# Reworking an antibody interface against an ArsR-family regulator

The starting design was an antibody Fv directed at an ArsR-family DNA-binding transcriptional regulator from Bacteroidota. All structures and outcomes were computed, not measured.

Target sequence: MQAKINNFSREQQTLSQFAKLISHPARIAIVQLLAEKKTCISGDISKEIPQLNRVTISQHLQELKNFGLIKGEIEGVKVNYCIDNEKLIEYQTLFHSFFKQIISNIQNHCC

Starting design: VH: QVQLVESGGGVVQPGRSLRLSCASSGFTFSKYSMHWVRQPPGKGLEWVAFISDDGSLKYYSDSVKGRFTISRDNSKNTVYLQMNSLRAEDTALYYCARLDRRGGLPGGLAYWGQGTLVTVSS VL: EIVLTQSPSSLSASVQDRVTITCRASQVINNYLAWFQQKPGKAPKLLIYAASRLQSGVPSRFRGSGSGTDFTLTISSLQPEDFATYYCQQSYLILFTFGGGTKVDIK

Computed backbone of the complex, before any changes:
Amino acid sequence: MQAKINNFSREQQTLSQFAKLISHPARIAIVQLLAEKKTCISGDISKEIPQLNRVTISQHLQELKNFGLIKGEIEGVKVNYCIDNEKLIEYQTLFHSFFKQIISNIQNHCC
Amino acid sequence: QVQLVESGGGVVQPGRSLRLSCASSGFTFSKYSMHWVRQPPGKGLEWVAFISDDGSLKYYSDSVKGRFTISRDNSKNTVYLQMNSLRAEDTALYYCARLDRRGGLPGGLAYWGQGTLVTVSS
Amino acid sequence: EIVLTQSPSSLSASVQDRVTITCRASQVINNYLAWFQQKPGKAPKLLIYAASRLQSGVPSRFRGSGSGTDFTLTISSLQPEDFATYYCQQSYLILFTFGGGTKVDIK
């Protein structure tokens, strides 16, 4: 599957990878929660998302961190997670440009 | 101490090309996105281009899209602006700039070079 | 494109005056607004980021306020070294835009 992705433009690959990252509602919920709280720990987040157990939330946090959308810092035995605001705005711009291009190019003679 | 030094400006005729460089030091270059901003003589600031830290994302102002290409070489701590099909309105002082890294807050463009002058005239 | 409209385009003021410069965005940009000072022959200097946060090393007489679409830079007591042109800039999208600038002349 990775080789087929590399046959597309860098922009298409990046868009696809971000869409995959946010395709899980739990990861959407975590990002929204981190935006509200500014500083969170894994245990505190699990109370805010009671639909998921602590292990599953930890896995989602690691996916978000590995992608680079959030950052983690160790504070004693806890990890504090924060939104990487610069990365978030980079991806906001990517989606903005994508939809603007699509909407601008629509030919409305069919369908 | 963060330093950004632009080079490669000069006087060229319309339709020709130039390549600008911005050499950086005093920070881990590969962890930062980079910007080009220009200022025509006696006029205001105009953002030109962006490249992400790993080069995976590039954005351009509409005024240069299709003519300018931003790139970077993280092994040389350098960002480039390839300017093709130059026009008189591209005449400006070209700065490279870097955001301050803030994590949870929108940072600002805190670091600028001195600029390199590009003059496009017949 | 997010358009930033600055006003006034120029002003003259005396030392110790309170100076107010406005910036209006063509759409909501939350707090993704920065203010810069530029003196002739020099690169822009960041004064304010995130609409209201003072950059390190900037005098406290500079204050940014506003959110959404309407923003203000205030200099509470103008000093001789504040003669410059001031720009607002949005970072809500990486497609950054700047206001047209406000030239402040000291009488």

Numbering is sequential along each chain, not by an antibody scheme. Binder residues are marked VH or VL; unmarked residues are the target's.

The Fv sat mainly along the target helix spanning Asn85 to His96. In CDR-H2, VH Phe50, VH Leu57 and VH Tyr59 gathered around Glu90, while VH Asp53 paired with Lys87. CDR-H3 approached Glu86 and Lys71. VL Tyr32 met Asn85, and CDR-L3 followed the helix onward from Ile89.

## Step 1: VH Asp53→Phe + VH Gly55→Pro + VH Leu57→Tyr

The aspartate had formed a salt bridge with Lys87, the glycine had grazed Arg10, and the leucine had nestled against Thr14, Glu90, Tyr91 and Leu94. With these substitutions, binding was expected to fall sharply relative to the start, and they were dropped. No reliable pose emerged. Lost charge pairing or a distorted loop may have contributed.

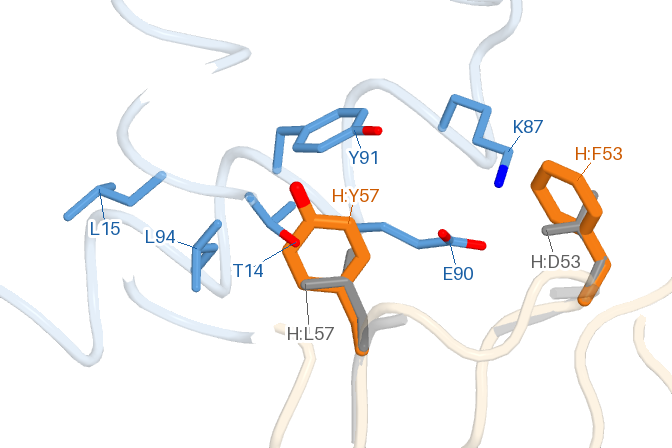
VH Leu57→Tyr + VH Asp53→Phe laid onto the earlier pose near Lys87, Glu90 and Tyr91, with old side chains gray, new ones orange and target residues blue. These views use one predicted model apiece and draw its polar contacts as dashes; the discussion ignores those that don't recur across predictions.

## Step 2: VH Arg101→Gly

The arginine had sat near Lys71, another positive charge. Following the substitution, the target was predicted to be bound about as well as before, so the starting design stayed. Glycine only brushed Glu86, and VL Leu93 gained contact with Thr93. Relieving the repulsion apparently offered little net benefit.

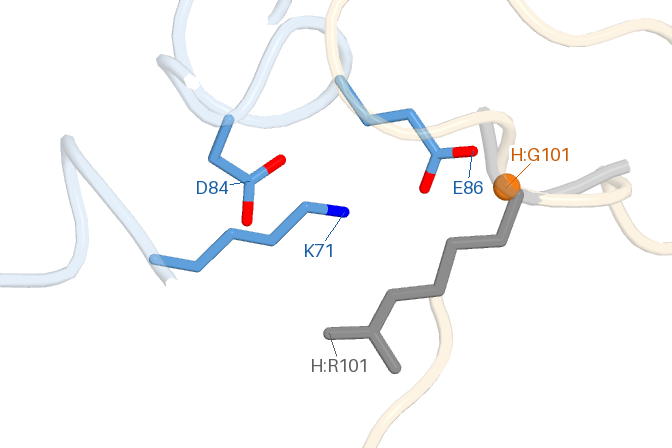
VH Arg101→Gly beside Lys71, Asp84 and Glu86.

## Step 3: VH Phe50→Leu + VH Leu57→Pro + VL Tyr32→Asn

The phenylalanine had rested on Glu90 and the leucine on the patch around Tyr91. The tyrosine had hydrogen-bonded to Asn85 and touched Ile89. For predicted binding, the combination was severely detrimental and was discarded. The complex could not be modelled with confidence. Smaller side chains may have stripped away packing, or proline may have strained CDR-H2.

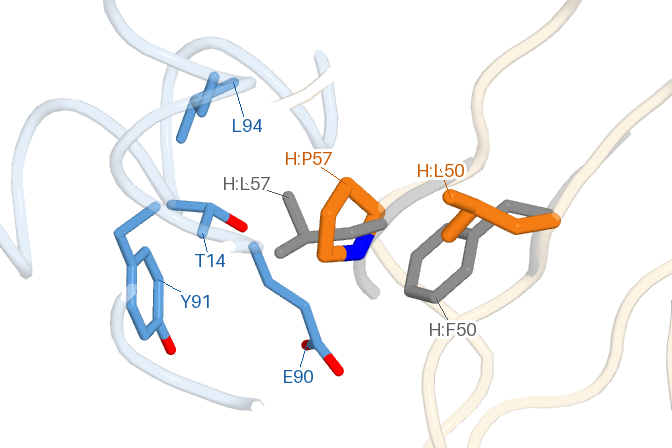
VH Leu57→Pro + VH Phe50→Leu laid onto the earlier pose near Thr14, Glu90, Tyr91 and Leu94.

## Step 4: VH Phe50→His + VH Asp100→Ser

The phenylalanine had lain against Glu90, while the aspartate had no lasting target contact. The pair improved predicted affinity and became the best design so far. Histidine kept the packing and added a hydrogen bond to Glu90; serine remained unengaged. The VH Gly104 backbone also bonded to Asn85, and VL Leu93 reached Thr93. A polar ring plausibly suited the carboxylate better, although removing a negative charge near this acidic surface could also have helped.

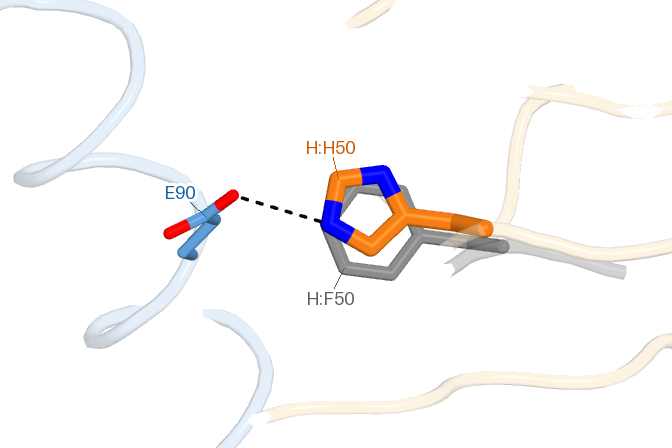
VH Phe50→His beside Glu90.

## Step 5: VH Tyr32→Arg + VH Leu99→Tyr + VH Gly104→Ser

The tyrosine had lacked a steady partner, the leucine had touched Glu86, and the glycine backbone had bonded to Asn85. The bottom line was improved predicted binding, and all three were carried forward. The new residues kept the same roles, but VH Arg101 gained a salt bridge to Asp84 and VH Gly103 a backbone-to-backbone hydrogen bond with Asn85. This suggested a better-seated CDR-H3, without singling out a substitution.

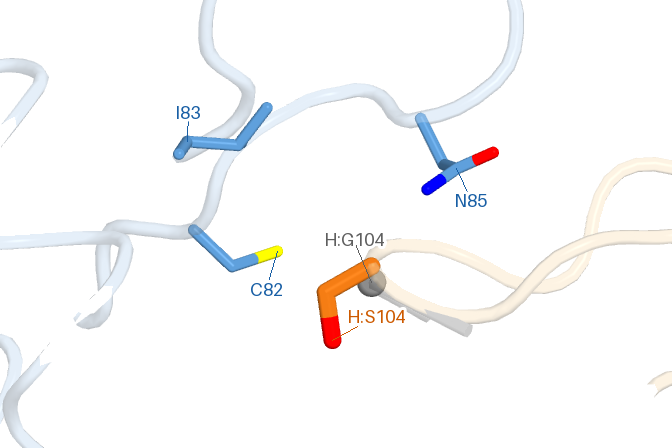
VH Gly104→Ser beside Cys82, Ile83 and Asn85.

## Step 6: VH Ser33→Pro + VH Ser52→Arg

VH Ser33 had hydrogen-bonded to Glu86, and VH Ser52 had skimmed Lys87 and Glu90. Computationally, the variant bound far less favorably than the best design so far and was rejected. Its placement was uncertain. Proline cannot donate a hydrogen bond, and arginine may have been too bulky or too positive beside Lys87.

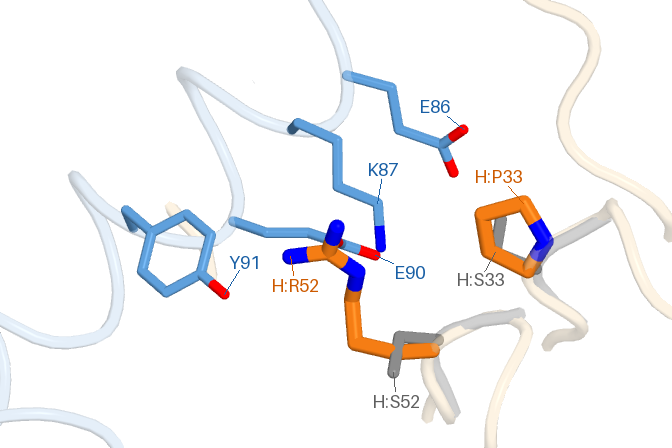
VH Ser52→Arg + VH Ser33→Pro laid onto the earlier pose near Glu86, Lys87 and Glu90.

## Step 7: VH Arg101→Ala

Still close to Lys71, the arginine by now formed salt bridges with Asp84 and Glu86. Once alanine replaced it, binding was expected to stay level, and the substitution was not kept. Alanine scarcely reached Glu86, and VH Tyr59 lost its packing against Leu94. Arginine's attractions and repulsion may have roughly cancelled.

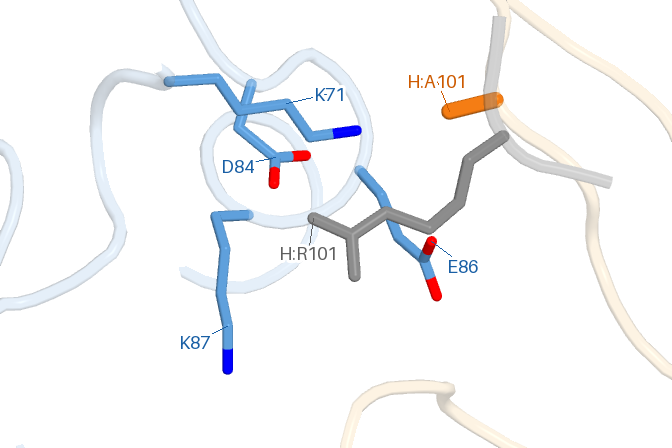
VH Arg101→Ala beside Lys71, Asp84 and Glu86.

## Step 8: VL Tyr32→Trp

The tyrosine had covered Asn85 and Ile89, hydrogen-bonding to the former. Following the substitution, the target was predicted to be bound less well, so tyrosine stayed. Tryptophan preserved the packing but not the hydrogen bond. VH Gly103 also lost its bond to Asn85, although VH Leu105 gained one, VH Arg32 paired with Glu86 and VH Tyr99 reached Ile89. Disturbing the polar network around Asn85 seemingly outweighed those gains.

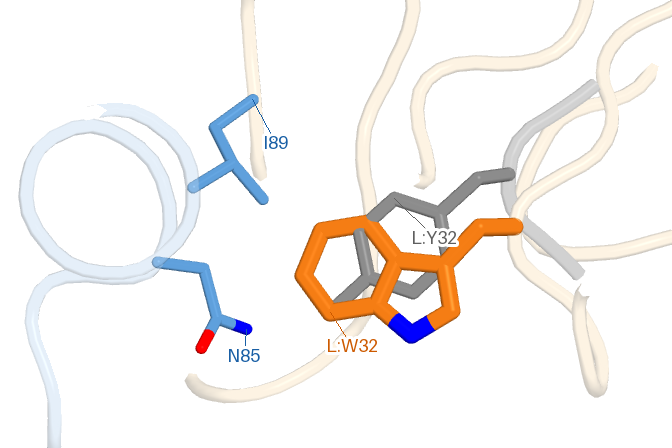
VL Tyr32→Trp beside Asn85 and Ile89.

## Step 9: VL Tyr92→Ser + VL Leu93→Thr + VL Ile94→Ala

The tyrosine had contacted Gln92, and the leucine Gln92, Thr93 and His96. The isoleucine had touched Ile89 and Glu90, its backbone bonding to Thr93. As far as modelled binding went, the trimming was neutral, and it was not adopted. Serine and threonine made only glancing contacts, and VH Tyr59 let go of Leu94. Alanine lay against Glu90 and Thr93 and kept the backbone bond, which perhaps mattered more than bulk.

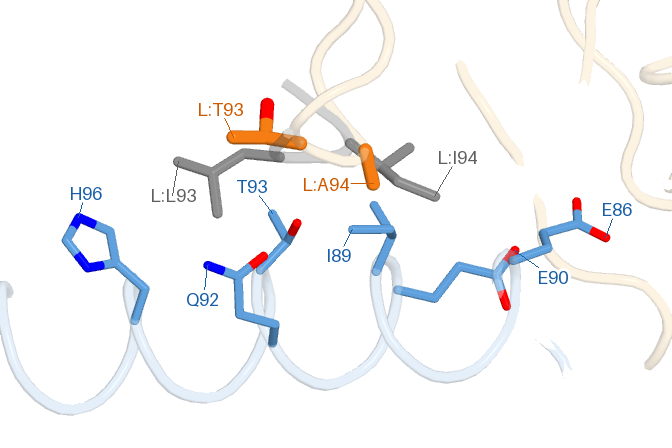
VL Ile94→Ala + VL Leu93→Thr beside Ile89, Glu90, Thr93 and His96.

## Step 10: VL Tyr92→Asn

The tyrosine had met Gln92 through packing and a backbone hydrogen bond. Replacing it left predicted affinity about as it was, so tyrosine was retained. Asparagine only grazed Ile89 and Gln92. As in step 9, the ring appeared dispensable.

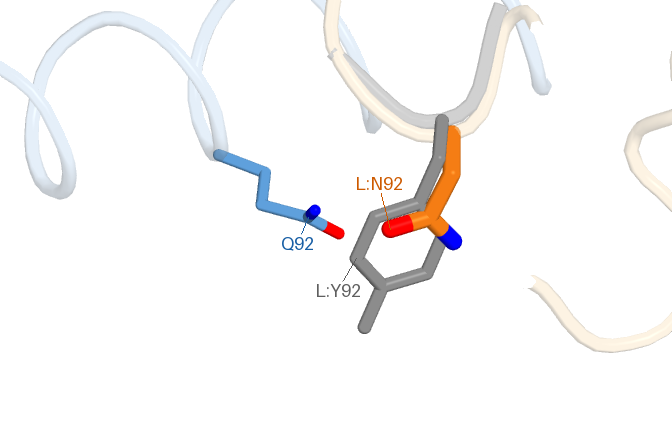
VL Tyr92→Asn beside target Gln92.

## Step 11: VH Ser33→Gly

The serine had hydrogen-bonded to Glu86. The upshot was improved predicted binding, and glycine was carried forward. It bonded to Glu86 through its backbone instead. VH Tyr99 gained packing with Ile89, VH Arg101 with Lys71, and VH Ser104 bonded to the Ile83 backbone. Meanwhile, VH Tyr59 lost its Leu94 packing and VH Gly103 its Asn85 bond. Removing the side chain probably let Glu86 settle against the main chain.

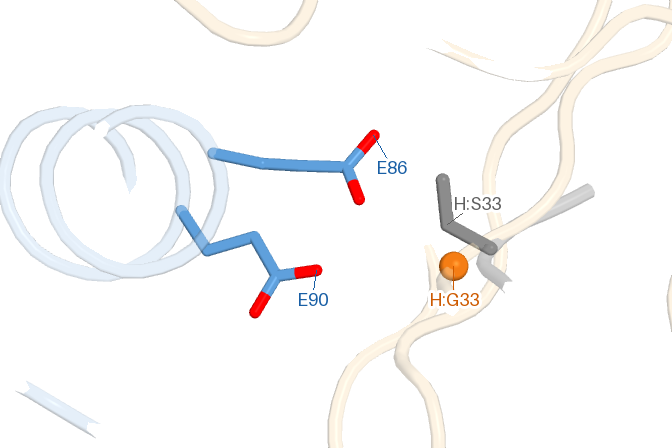
VH Ser33→Gly beside Glu86 and Glu90.

## Step 12: VH Arg101→Ser + VL Leu93→Phe

The arginine had paired with Asp84 while pressing against Lys71; the leucine had spanned Gln92, Thr93 and His96. Computationally, this variant bound more favorably and became the best design so far. Serine hydrogen-bonded to Lys71, phenylalanine covered the same residues as leucine, and VH Tyr59 lost its bond to the Leu94 backbone. Since simply removing arginine had been neutral, the new hydrogen bond, the broader aromatic surface or both may have helped.

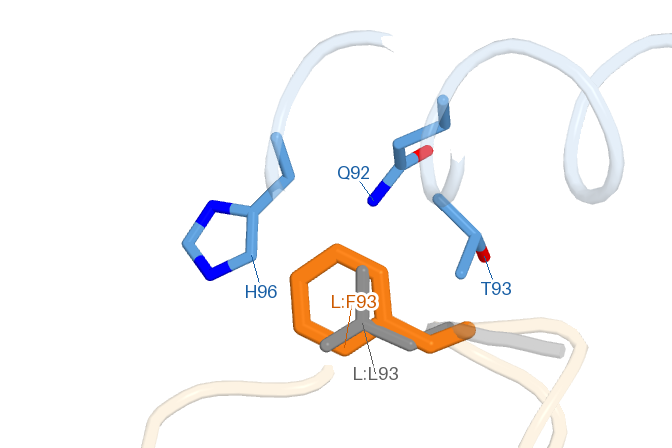
VL Leu93→Phe beside target Gln92, Thr93 and His96.

## Step 13: VH Ser56→Phe + VH Tyr99→Met

The serine had brushed Arg10 and Thr14, and the tyrosine had leaned on Glu86 and Ile89. With both replaced, binding was expected to hold level, and neither substitution was kept. Phenylalanine made fuller contact with Arg10 and Thr14, whereas methionine retained only Glu86. A gain may have offset a loss, or neither mattered much.

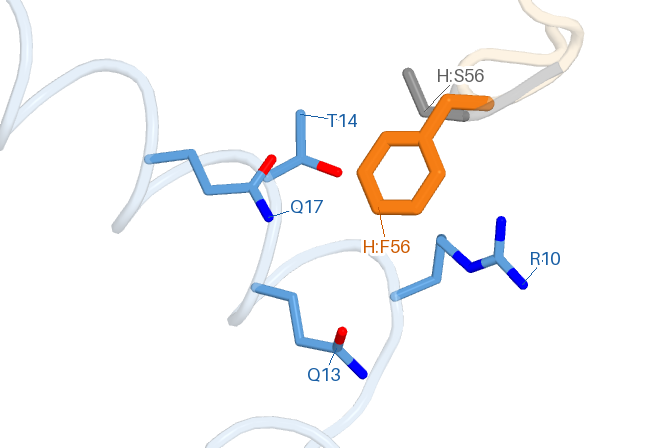
VH Ser56→Phe beside Arg10, Gln13, Thr14 and Gln17.

## Step 14: VH Gly33→Tyr

The glycine backbone had bonded to Glu86. After this substitution, the target was predicted to be bound far more weakly, so glycine stayed. Tyrosine lay against Glu86 and Lys87 without that bond, and VH Leu57 came away from Tyr91 and Leu94. The ring likely wedged the surfaces apart.

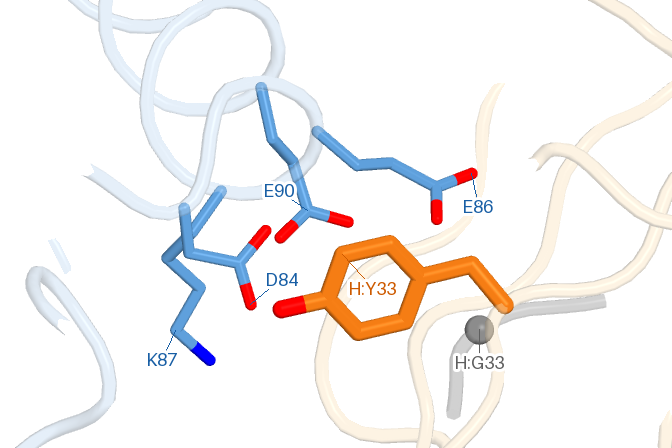
VH Gly33→Tyr beside Asp84, Glu86, Lys87 and Glu90.

## Step 15: VH Gly33→Arg + VL Tyr32→Arg

The glycine had engaged Glu86, and the tyrosine Asn85 and Ile89. In terms of predicted binding, the pair was highly detrimental and was abandoned. No trustworthy arrangement was found. Despite nearby acidic residues, the arginines may have combined the crowding suspected in step 14 with disruption at Asn85.

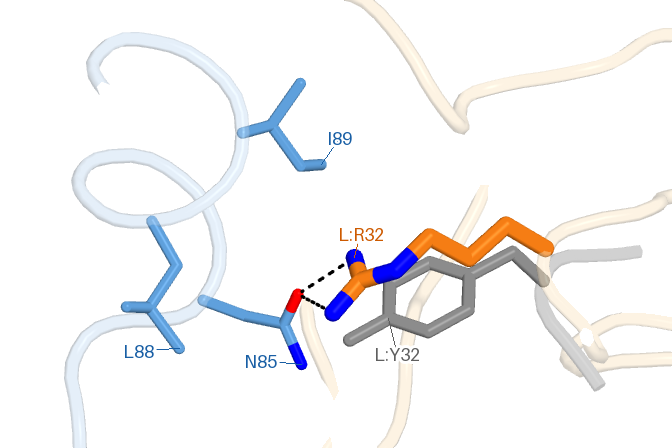
VL Tyr32→Arg beside Asn85, Leu88 and Ile89.

## Step 16: VH Leu57→Phe + VH Tyr99→His

The leucine had contacted Thr14, Glu90, Tyr91 and Leu94, and the tyrosine Glu86 and Ile89. The pair weakened predicted affinity and was set aside. Phenylalanine kept leucine's partners, but the new histidine missed Ile89. VH His50 lost its Glu86 packing, while VH Tyr59 regained its bond to the Leu94 backbone. Either ring could have spoiled the fit.

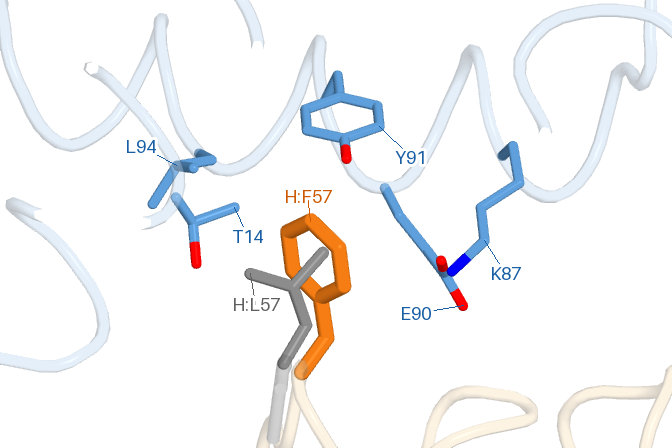
VH Leu57→Phe beside Thr14, Glu90, Tyr91 and Leu94.

## Step 17: VH Tyr59→Phe

The tyrosine had bonded to the Glu90 backbone and rested on Thr93. On balance, predicted binding was unaffected, and tyrosine remained. Phenylalanine lost the hydrogen bond but lay against Glu90 and Thr93, suggesting that the ring sufficed.

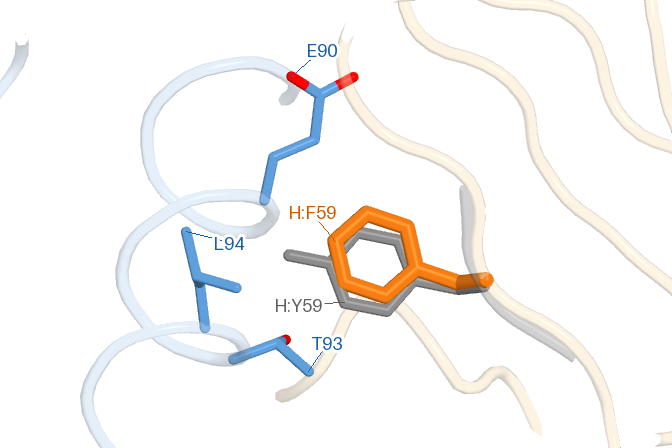
VH Tyr59→Phe beside Glu90, Thr93 and Leu94.

## The final design and what the target favors

The overall best came from step 12, with a confidently modelled interface and far better predicted binding than the start. It carried VH Tyr32→Arg + VH Ser33→Gly + VH Phe50→His + VH Leu99→Tyr + VH Asp100→Ser + VH Arg101→Ser + VH Gly104→Ser + VL Leu93→Phe.

Final design: VH: QVQLVESGGGVVQPGRSLRLSCASSGFTFSKRGMHWVRQPPGKGLEWVAHISDDGSLKYYSDSVKGRFTISRDNSKNTVYLQMNSLRAEDTALYYCARYSSRGSLPGGLAYWGQGTLVTVSS VL: EIVLTQSPSSLSASVQDRVTITCRASQVINNYLAWFQQKPGKAPKLLIYAASRLQSGVPSRFRGSGSGTDFTLTISSLQPEDFATYYCQQSYFILFTFGGGTKVDIK

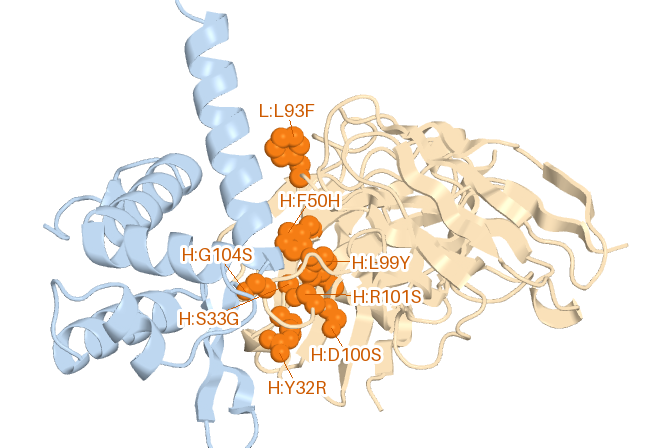
The final complex, with the target pale blue, the binder pale orange and side chains that differ from the start as orange spheres.

The predictions favored close-fitting polar partners for the target helix. Glycine at VH 33, the only gain isolated to one substitution, joined VH His35 in bonding to Glu86. VH His50 met Glu90, VH Asp53 paired with Lys87, and VL Tyr32 bonded to Asn85. Small polar residues at VH 101 and VH 104 reached Lys71 and Ile83 on the neighboring strands.

Around these, the favored design placed hydrophobic or aromatic side chains: VH Leu57 against Tyr91 and Leu94, VH Tyr99, VL Ile94 and VL Phe96 against Ile89, and VL Phe93 against His96. Smaller residues at VL 92 to 94 and loss of the VH Tyr59 hydroxyl were tolerated when tried.

The predictions argued against bulk at VH 33 and tryptophan at VL 32. Combinations bringing proline into CDR-H1 or CDR-H2, or replacing VH Leu57, also fared poorly, though the individual causes remained unresolved.